# Substitutions in a nanobody designed against an Aquabacterium DUF4936 protein

The starting design is a 118-residue nanobody (VHH) that lies against helices and neighbouring loops of its target, a DUF4936 family protein from Aquabacterium. It makes contact through all three CDR loops and part of its framework.

Target sequence: MRSLYVYYKVEPAQADALREAVYRWHQGLRNDMPGLVAALHQRADTAVPGPLTWMETYHFNGHPSAQAWAAFEQLLEAQAAGLPPGILGPRHVERFDRLHAARNHD

Starting nanobody: EVQLVESGGGLVQPGGSLTLSCAASGSTSNIYLTAWYRQAPGKKRELVAGILRSGNTFYADSVKGRFTISRDNAKNSVYLQMNSLRAEDTAVYYCAVLTKNDPDDLHWGQGTLVTVSS

Here is the predicted structure of the unmutated complex.
């Protein structure tokens, strides 16, 4: 199972509006993309004033081909450009393939 | 099952225009993404443009502002309008779909050749 992780810094003053926009965006993506699981996270334990760190996570309840993944990533990039302001610097993208899941080996 | 037929390829001079068509038949109500890919000689197949069932569109950076994807639901057809063509746009262009009943695999057409040469 492949997962996509997209992370970036966020300006705190714009975070509430951006969070709501990402929520609506993810609802639309789930309506359009069968089997998509999408979520938004904030880094825990940020003790000092400064930008927030957010991470979007994506996977599918299936095994998309490499070309289907490429289409999805291009879709994400295109639609993310329409988000309201608040993202500081680049959106970083990381791809991970799951090696095992602990719940199933017992 | 979905069948895809591309048409509209040909020889065109740099700066010219072509319109590609992708006609779908069969179980077309299950299509949620239609996309155009291209493959130049010696290169990997790359995404050019796509259109979702919702009507939202997206484009590769290399074609933004020059290419436009559109859909005619009455004809079960998707079009790629290619303007301001360049030599580097020379490729076989493929139509592909993702369907709700087989969401993991693209279903491909046979392709149509576009040659941009003076």
């Amino acid at each position: 199972m492949r997962s996509l992780y997209v992370y970036y810094k966020v300006e705190p003053a714009q975070a509430d509006a951006l969070r709501e926009a990402v929520y609506r965006w993810h609802q639309g993506l789930r309506n359009d993309m069968p089997g998509l699981v999408a979520a938004l996270h904030q880094r825990a334990d940020t003790a000092v004033p400064g930008p927030l760190t957010w991470m979007e996570t994506y996977h599918f309840n299936g095994h998309p081909s490499a070309q289907a993944w490429a289409a999805f990533e291009q879709l994400l990039e295109a639609q993310a450009a329409g988000l309201p302001p608040g993202i500081l610097g680049p959106r970083h993208v990381e791809r991970f393939d799951r090696l095992h899941a602990a719940r199933n080996h017992d | 099952e979905v069948q895809l037929v591309e048409s509209g390829g040909g020889l065109v001079q740099p700066g010219g225009s072509l319109t590609l068509s992708c006609a779908a038949s069969g179980s077309t109500s299950n299509i949620y993404l239609t996309a155009w890919y291209r493959q130049a000689p010696g290169k990997k197949r790359e995404l050019v443009a796509g259109i979702l069932r919702s009507g939202n569109t997206f484009y590769a950076d290399s074609v933004k502002g020059r290419f436009t994807i559109s859909r005619d639901n009455a004809k079960n057809s998707v079009y790629l309008q290619m303007n301001s063509l360049r030599a580097e746009d020379t490729a076989v262009y493929y139509c592909a779909v993702l369907t709700k009943n087989d969401p993991d695999d693209l279903h491909w057409g046979q392709g149509t050749l576009v040659t941009v040469s003076s």

Numbering runs sequentially along each chain and follows no antibody scheme. All structures and effects on binding here are a computer model's predictions, and none has been measured.

In CDR1, Y32 rests on target M33 and P34. In CDR2, L52, S54 and F58 together cover target D32, Q74 and L75, with framework L47 also touching Q74. In CDR3, D104 follows the target loop from G62 to S65, while L98 meets target A68 and K100 meets target P34. Binder Y37, L106 and W108 gather around target Q67.

Each mutant is made from, and compared with, the best design so far, called the parent. All substitutions are in the binder.

## 1. L52Y and D104Y

Q: L52 touches target D32 and L75. D104 lies along target G62, H63 and P64 and hydrogen-bonds to H63 and S65. Is placing tyrosine at both positions affinity-enhancing, affinity-reducing or affinity-neutral?

A: Affinity-reducing, by prediction, so the parent stays. The mutant has no reliable pose, and the loss cannot be assigned to either larger side chain from this pair alone.

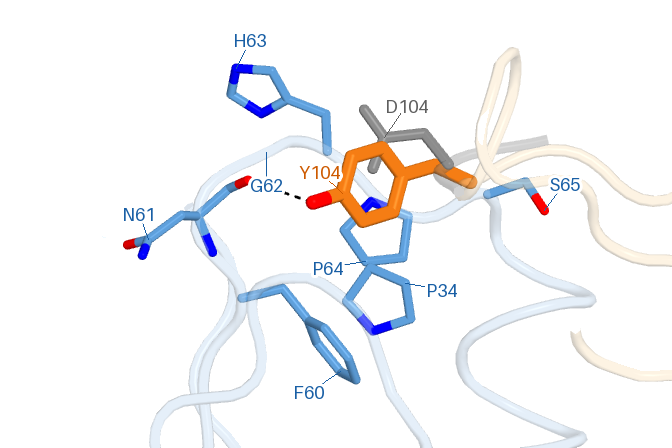
D104Y is shown with the old side chain gray, the new one orange, and target P34 and F60 through S65 blue. These views use one predicted model apiece and draw its polar contacts as dashes; the description keeps to bonds found in a majority of the models.

## 2. F58V

Q: The ring of F58 lies against Q74 and L75 on a target helix. After F58V, how well does the nanobody bind?

A: Much less well than before, the model predicts. It finds no convincing placement for the mutant. Valine is probably too short to cover the helix surface that the ring reaches.

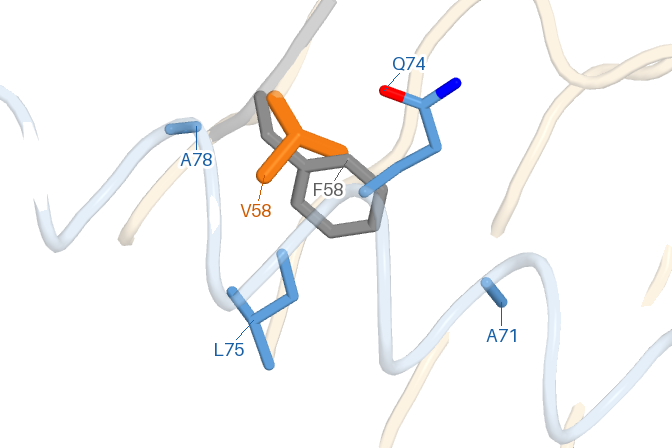
F58V is laid onto the parent's pose beside target A71, Q74, L75 and A78.

## 3. L98V and L106I

Q: In CDR3, L98 contacts target A68 and L106 contacts target Q67. Is binding diminished with L98V and L106I?

A: Yes, predicted binding is greatly diminished, and the pose becomes uncertain. Both replacements are hydrophobic but branch next to the backbone, which may fit this helix poorly. Either or both could be responsible.

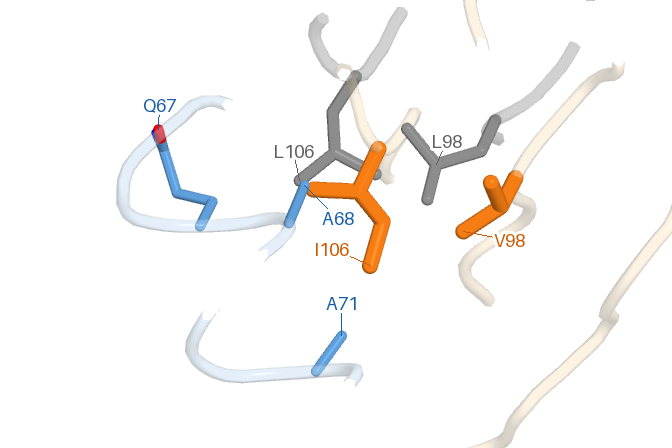
L98V and L106I appear with target Q67, A68 and A71.

## 4. D104F

Q: D104 follows the target loop from G62 to S65, its side chain hydrogen-bonding to the H63 backbone. Does D104F count as affinity-enhancing, affinity-reducing or affinity-neutral?

A: It is computed to be affinity-reducing. No dependable pose emerges, but phenylalanine offers no polar group in exchange for the carboxylate, which may matter beside exposed loop backbone.

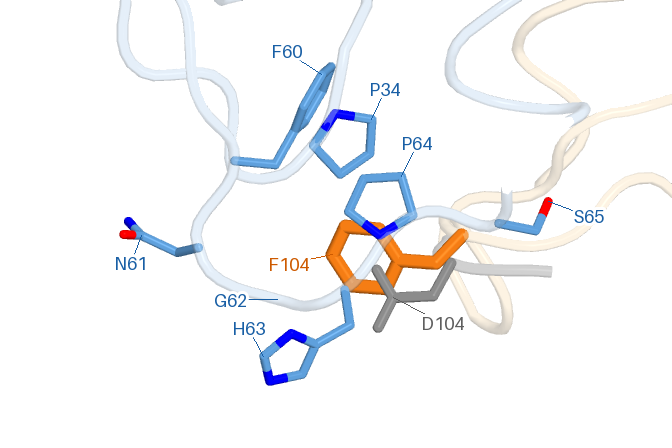
D104F is drawn beside target P34 and F60 through S65.

## 5. S54R and D104L

Q: S54 hydrogen-bonds to target D32, and D104 to target H63 and S65. How well does the nanobody bind after S54R and D104L?

A: It is expected to bind less well, and its placement is unresolved. Arginine may be too long for serine's site despite the acidic partner, and leucine cannot form a side-chain hydrogen bond. Their effects are not separated here.

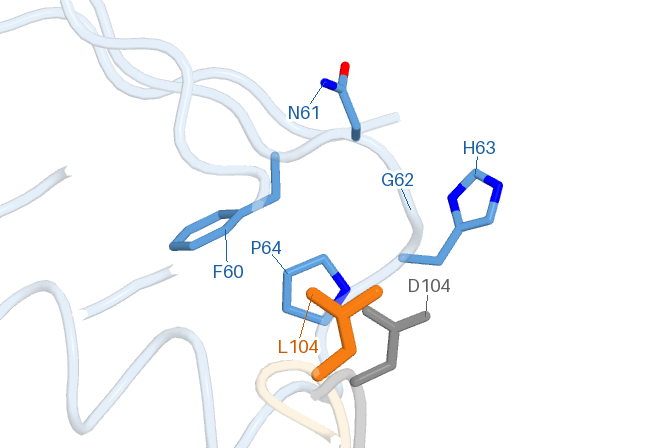
D104L is shown with target F60 through P64.

## 6. Y32D and D105L

Q: Binder Y32 covers target M33 and P34, while D105 in CDR3 only grazes target S65. Do Y32D and D105L diminish binding?

A: Yes, severely in the prediction, so the starting design remains the parent. The mutant adopts no clear pose. Trading a ring for a negative charge near the target's own D32 could be costly, though D105L may also contribute.

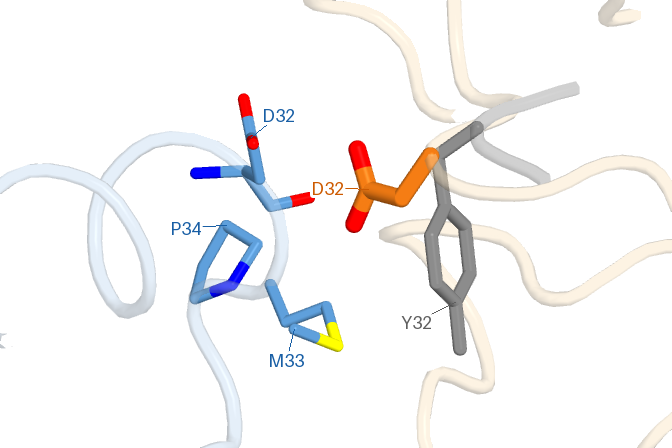
Binder substitution Y32D appears beside target D32, M33 and P34.

## 7. K100R and D104Y

Q: K100 leans on target P34, and D104 runs along target G62 to S65. Are K100R and D104Y together affinity-enhancing, affinity-reducing or affinity-neutral?

A: Affinity-enhancing in the model, and this mutant becomes the parent. R100 hydrogen-bonds to the backbone of target N31. Y104 gives up the bond to target H63 but keeps the loop packing and the backbone pairing with S65. It also reaches target F60 and bonds to the backbone of P34, which binder P103 now touches. Tyrosine may help by bridging two target loops, although the gain belongs to the pair.

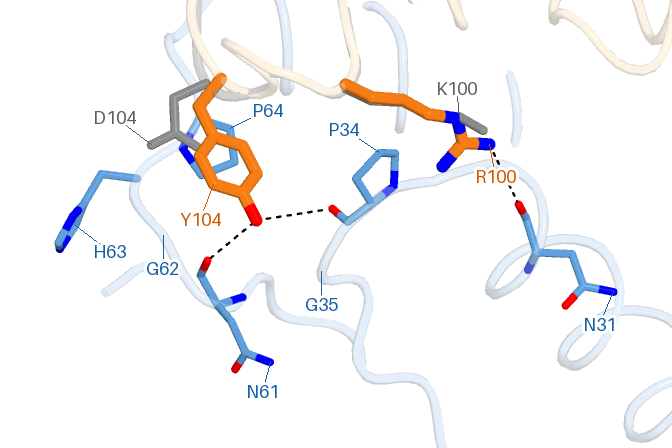
D104Y and K100R are shown with target N31, P34, G35 and N61 through P64.

## 8. Y104F

Q: Y104 contacts target F60 and G62 to S65, and its hydroxyl bonds to the P34 backbone. After Y104F, how well does the nanobody bind?

A: Far less well, according to the prediction. The ring keeps its loop contacts, but the bond to P34 disappears and binder F58 loses touch with target A71. Since only the hydroxyl is removed, that group seems to help seat the nanobody.

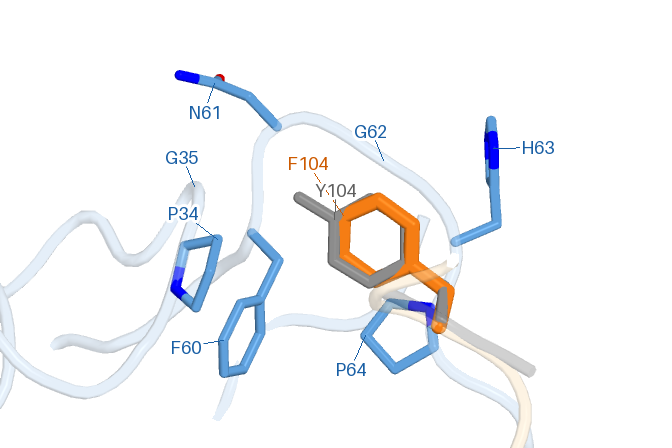
Y104F is drawn among target P34, G35 and F60 through P64.

## 9. L52Y

Q: In this parent, L52 of CDR2 rests against target L75. Is binding diminished by L52Y alone?

A: Yes, computed binding falls sharply. Tyrosine keeps L75 and adds target D32 and M33, so the contacts do not explain the loss. The site may simply accommodate leucine more easily than a bulky ring with a polar tip.

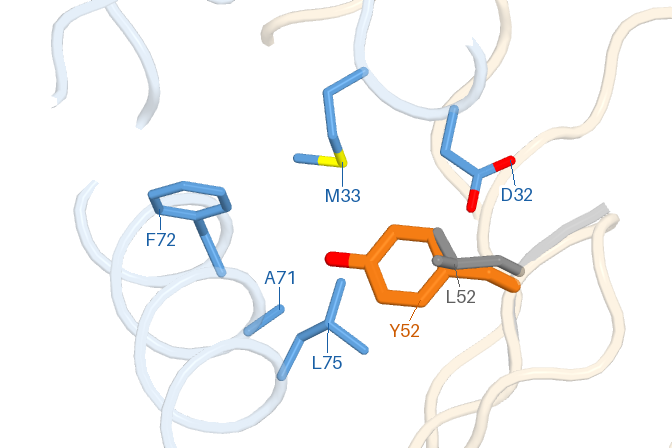
L52Y appears with target D32, M33, A71, F72 and L75.

## 10. Y32K

Q: Binder Y32 sits on target M33 and P34. Which category fits Y32K: affinity-enhancing, affinity-reducing or affinity-neutral?

A: Strongly affinity-reducing, as modelled. Lysine retains only P34. Binder F58 and L98 lose target A71 and A68 respectively, and binder Y104 switches its hydrogen bond from the backbone of target P34 to that of G62. A broad ring probably suits the nonpolar methionine and proline better than a flexible, charged chain.

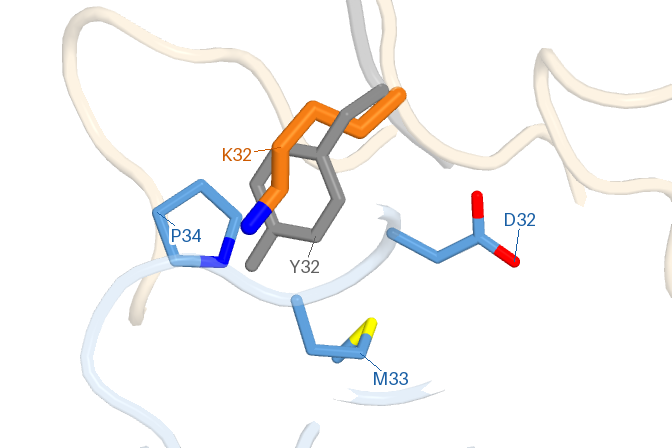
Y32K is shown next to target D32, M33 and P34.

## 11. R100E and D105S

Q: R100 hydrogen-bonds to the backbone of target N31, and D105 brushes target S65. How well does the nanobody bind after R100E and D105S?

A: Better than before, the model predicts, and both substitutions join Y104 in the new parent. E100 only skims target P34, and S105 makes no lasting contact with the target. Direct contacts do not account for the gain, which might reflect a change in the shape CDR3 prefers.

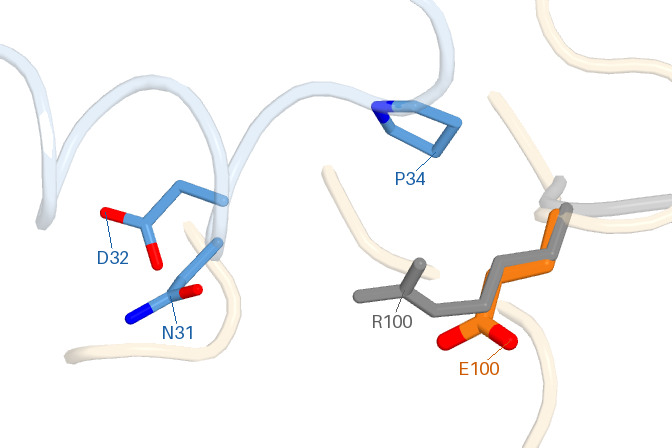
R100E is drawn with target N31, D32 and P34.

## 12. Y32Q and S54T

Q: Binder Y32 contacts target M33 and P34, and S54 hydrogen-bonds to target D32. Is binding diminished in the mutant carrying Y32Q and S54T?

A: Yes, a large drop is predicted, with no trustworthy pose. This fits the earlier losses when the ring at binder position 32 is removed, though threonine's extra methyl group could also interfere.

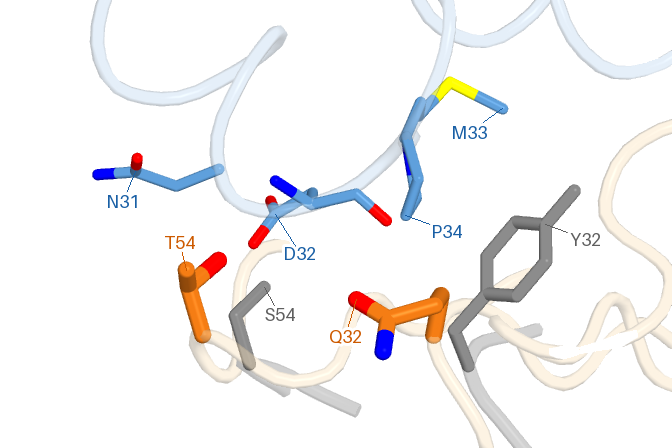
Y32Q and S54T appear beside target N31 through P34.

## 13. L98M and Y104D

Q: L98 touches target A68. Y104 contacts target F60 and G62 to S65, without the P34 hydrogen bond in this parent. Are L98M and Y104D together affinity-enhancing, affinity-reducing or affinity-neutral?

A: They are predicted to be strongly affinity-reducing. M98 still touches A68. D104 regains the bond to the target H63 backbone but loses F60 and P64, and binder P103 leaves target P34. The missing ring is a plausible cause, but methionine may share the blame.

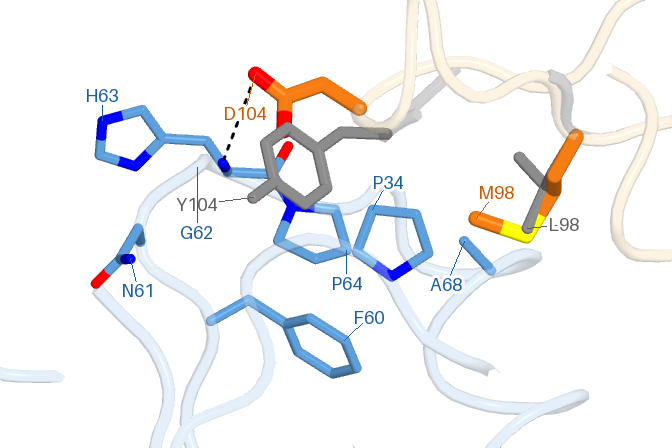
Y104D and L98M are shown with target P34, F60 through P64, and A68.

## 14. Y104P

Q: Y104 lies against target F60, G62, H63 and P64 and pairs its backbone with that of S65. After Y104P, how well does the nanobody bind?

A: Less well, by prediction. Proline keeps only P64 and the S65 pairing, and the nanobody shifts. Binder Y32, Y37 and S54 gain hydrogen bonds to target G35, Q74 and D32 respectively, while Y37 loses target Q67 and L47 loses target A71. The new bonds apparently do not make up for the lost packing.

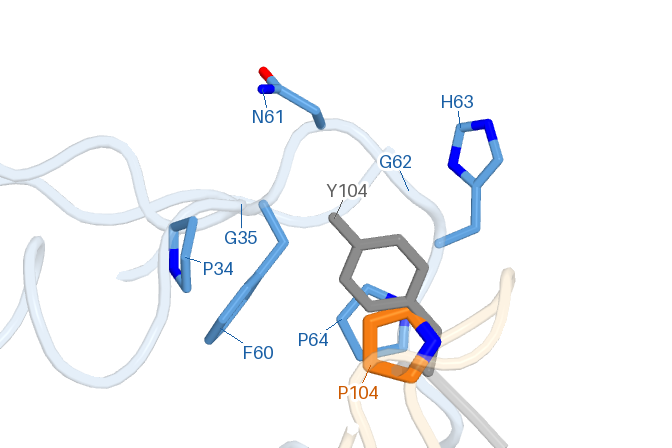
Y104P is drawn near target P34, G35 and F60 through P64.

## 15. L106F

Q: L106, near the end of CDR3, contacts Q67 on a target helix. Is binding diminished in the L106F mutant?

A: No; predicted binding is greatly enhanced, and L106F enters the parent. The ring spans target Q67 and A68. The backbones of binder Y59 and Y104 also gain hydrogen bonds to target Q74 and S65 respectively. A larger, flat side chain likely fills space beside the small alanine and settles the wider interface.

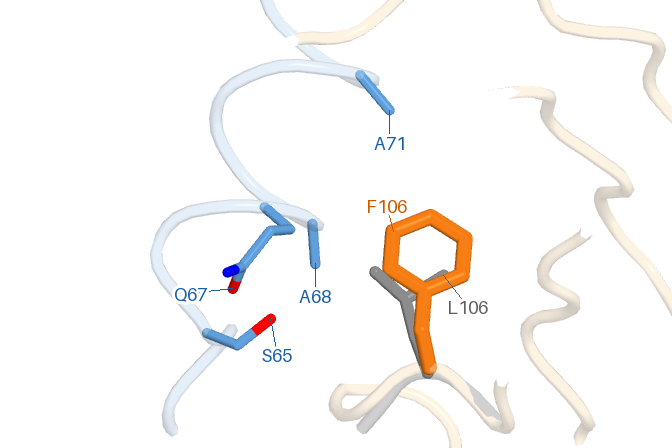
L106F appears with target S65, Q67, A68 and A71.

## 16. S105E

Q: S105 now makes glancing contact with target S65. Is S105E affinity-enhancing, affinity-reducing or affinity-neutral?

A: Roughly affinity-neutral in the model, so the parent keeps serine. Glutamate touches S65 just as lightly, suggesting that this side chain contributes little directly.

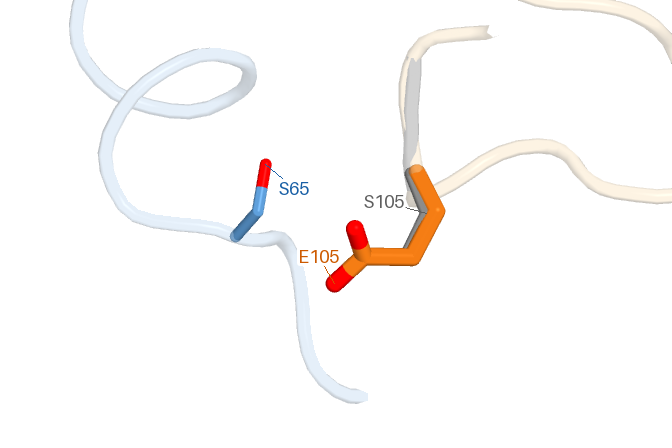
S105E is shown beside target S65.

## 17. R53I and E100R

Q: R53 in CDR2 has no consistent contact with the target, and E100 just brushes target P34. How well does the nanobody bind after R53I and E100R?

A: It is expected to bind about as well as before, and the parent is unchanged. I53 also stays clear of steady contact, and R100 only grazes P34. Both positions appear peripheral, although opposing effects could cancel.

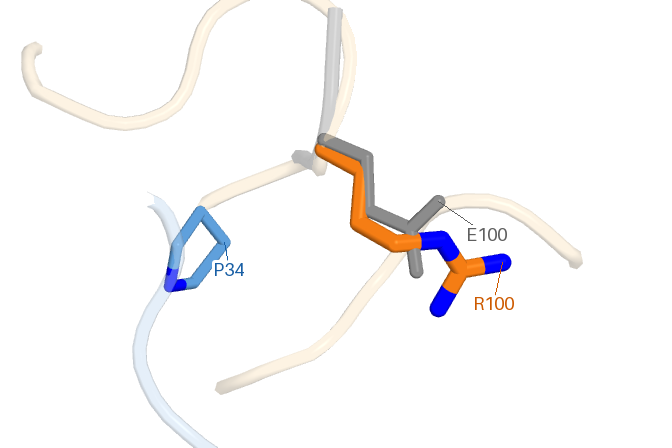
E100R is drawn next to target P34.

## 18. E100Q and Y104V

Q: E100 skims target P34. Y104 contacts target F60 and G62 to S65, and again bonds to the P34 backbone. Do E100Q and Y104V diminish binding?

A: Yes, modelled binding is greatly diminished. Q100 settles against P34, but V104 loses F60, the P34 bond and part of its bonding to S65. Binder Y59 also loses its bond to target Q74. Valine's short reach is the likelier cause, though it is not tested alone.

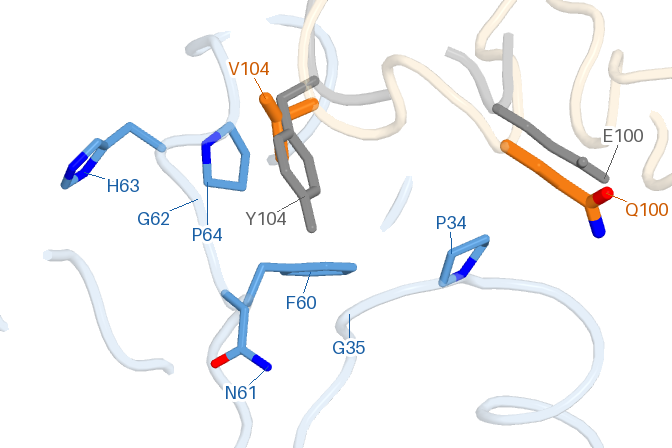
Y104V and E100Q appear with target P34, G35 and F60 through P64.

## The resulting design

The best design overall is mutant 15, which is predicted to bind far better than the start and has a confidently modelled interface. It carries K100E (by way of arginine), D104Y, D105S and L106F, all in CDR3.

Final nanobody: EVQLVESGGGLVQPGGSLTLSCAASGSTSNIYLTAWYRQAPGKKRELVAGILRSGNTFYADSVKGRFTISRDNAKNSVYLQMNSLRAEDTAVYYCAVLTENDPYSFHWGQGTLVTVSS

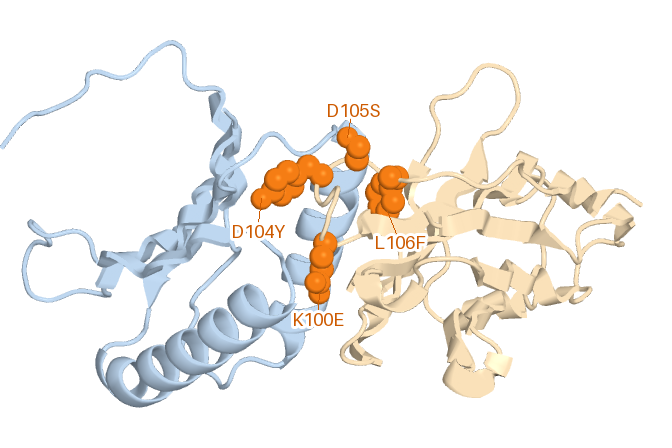
The whole final complex has the target in pale blue and the binder in pale orange, with side chains that differ from the start as orange spheres.

## What this target wants from a binder

The predictions favor aromatic side chains at particular sites. At binder position 104 they favor tyrosine, whose ring reaches target F60 and the G62 to P64 loop while its backbone pairs with S65. Its hydroxyl can bond to target P34, although not every modelled complex shows this. At 106 they strongly favor phenylalanine over leucine, covering target Q67 and A68.

They also favor keeping binder Y32 on target M33 and P34, F58 on target A71, Q74 and L75, and leucine at 52. Binder S54 and L98 are reasonable to keep, but they change only in double mutants, so their importance is less certain. Framework Y37, L47 and W108 contact the target helix and are never varied. Binder positions 53, 100 and 105 appear more tolerant.

The predictions argue against shrinking F58, putting tyrosine at 52, replacing Y32 with a charged or flexible polar side chain, and removing either the ring or the hydroxyl of Y104. Added contacts alone do not ensure better predicted binding, so each side chain should match the size and polarity of its patch on the target.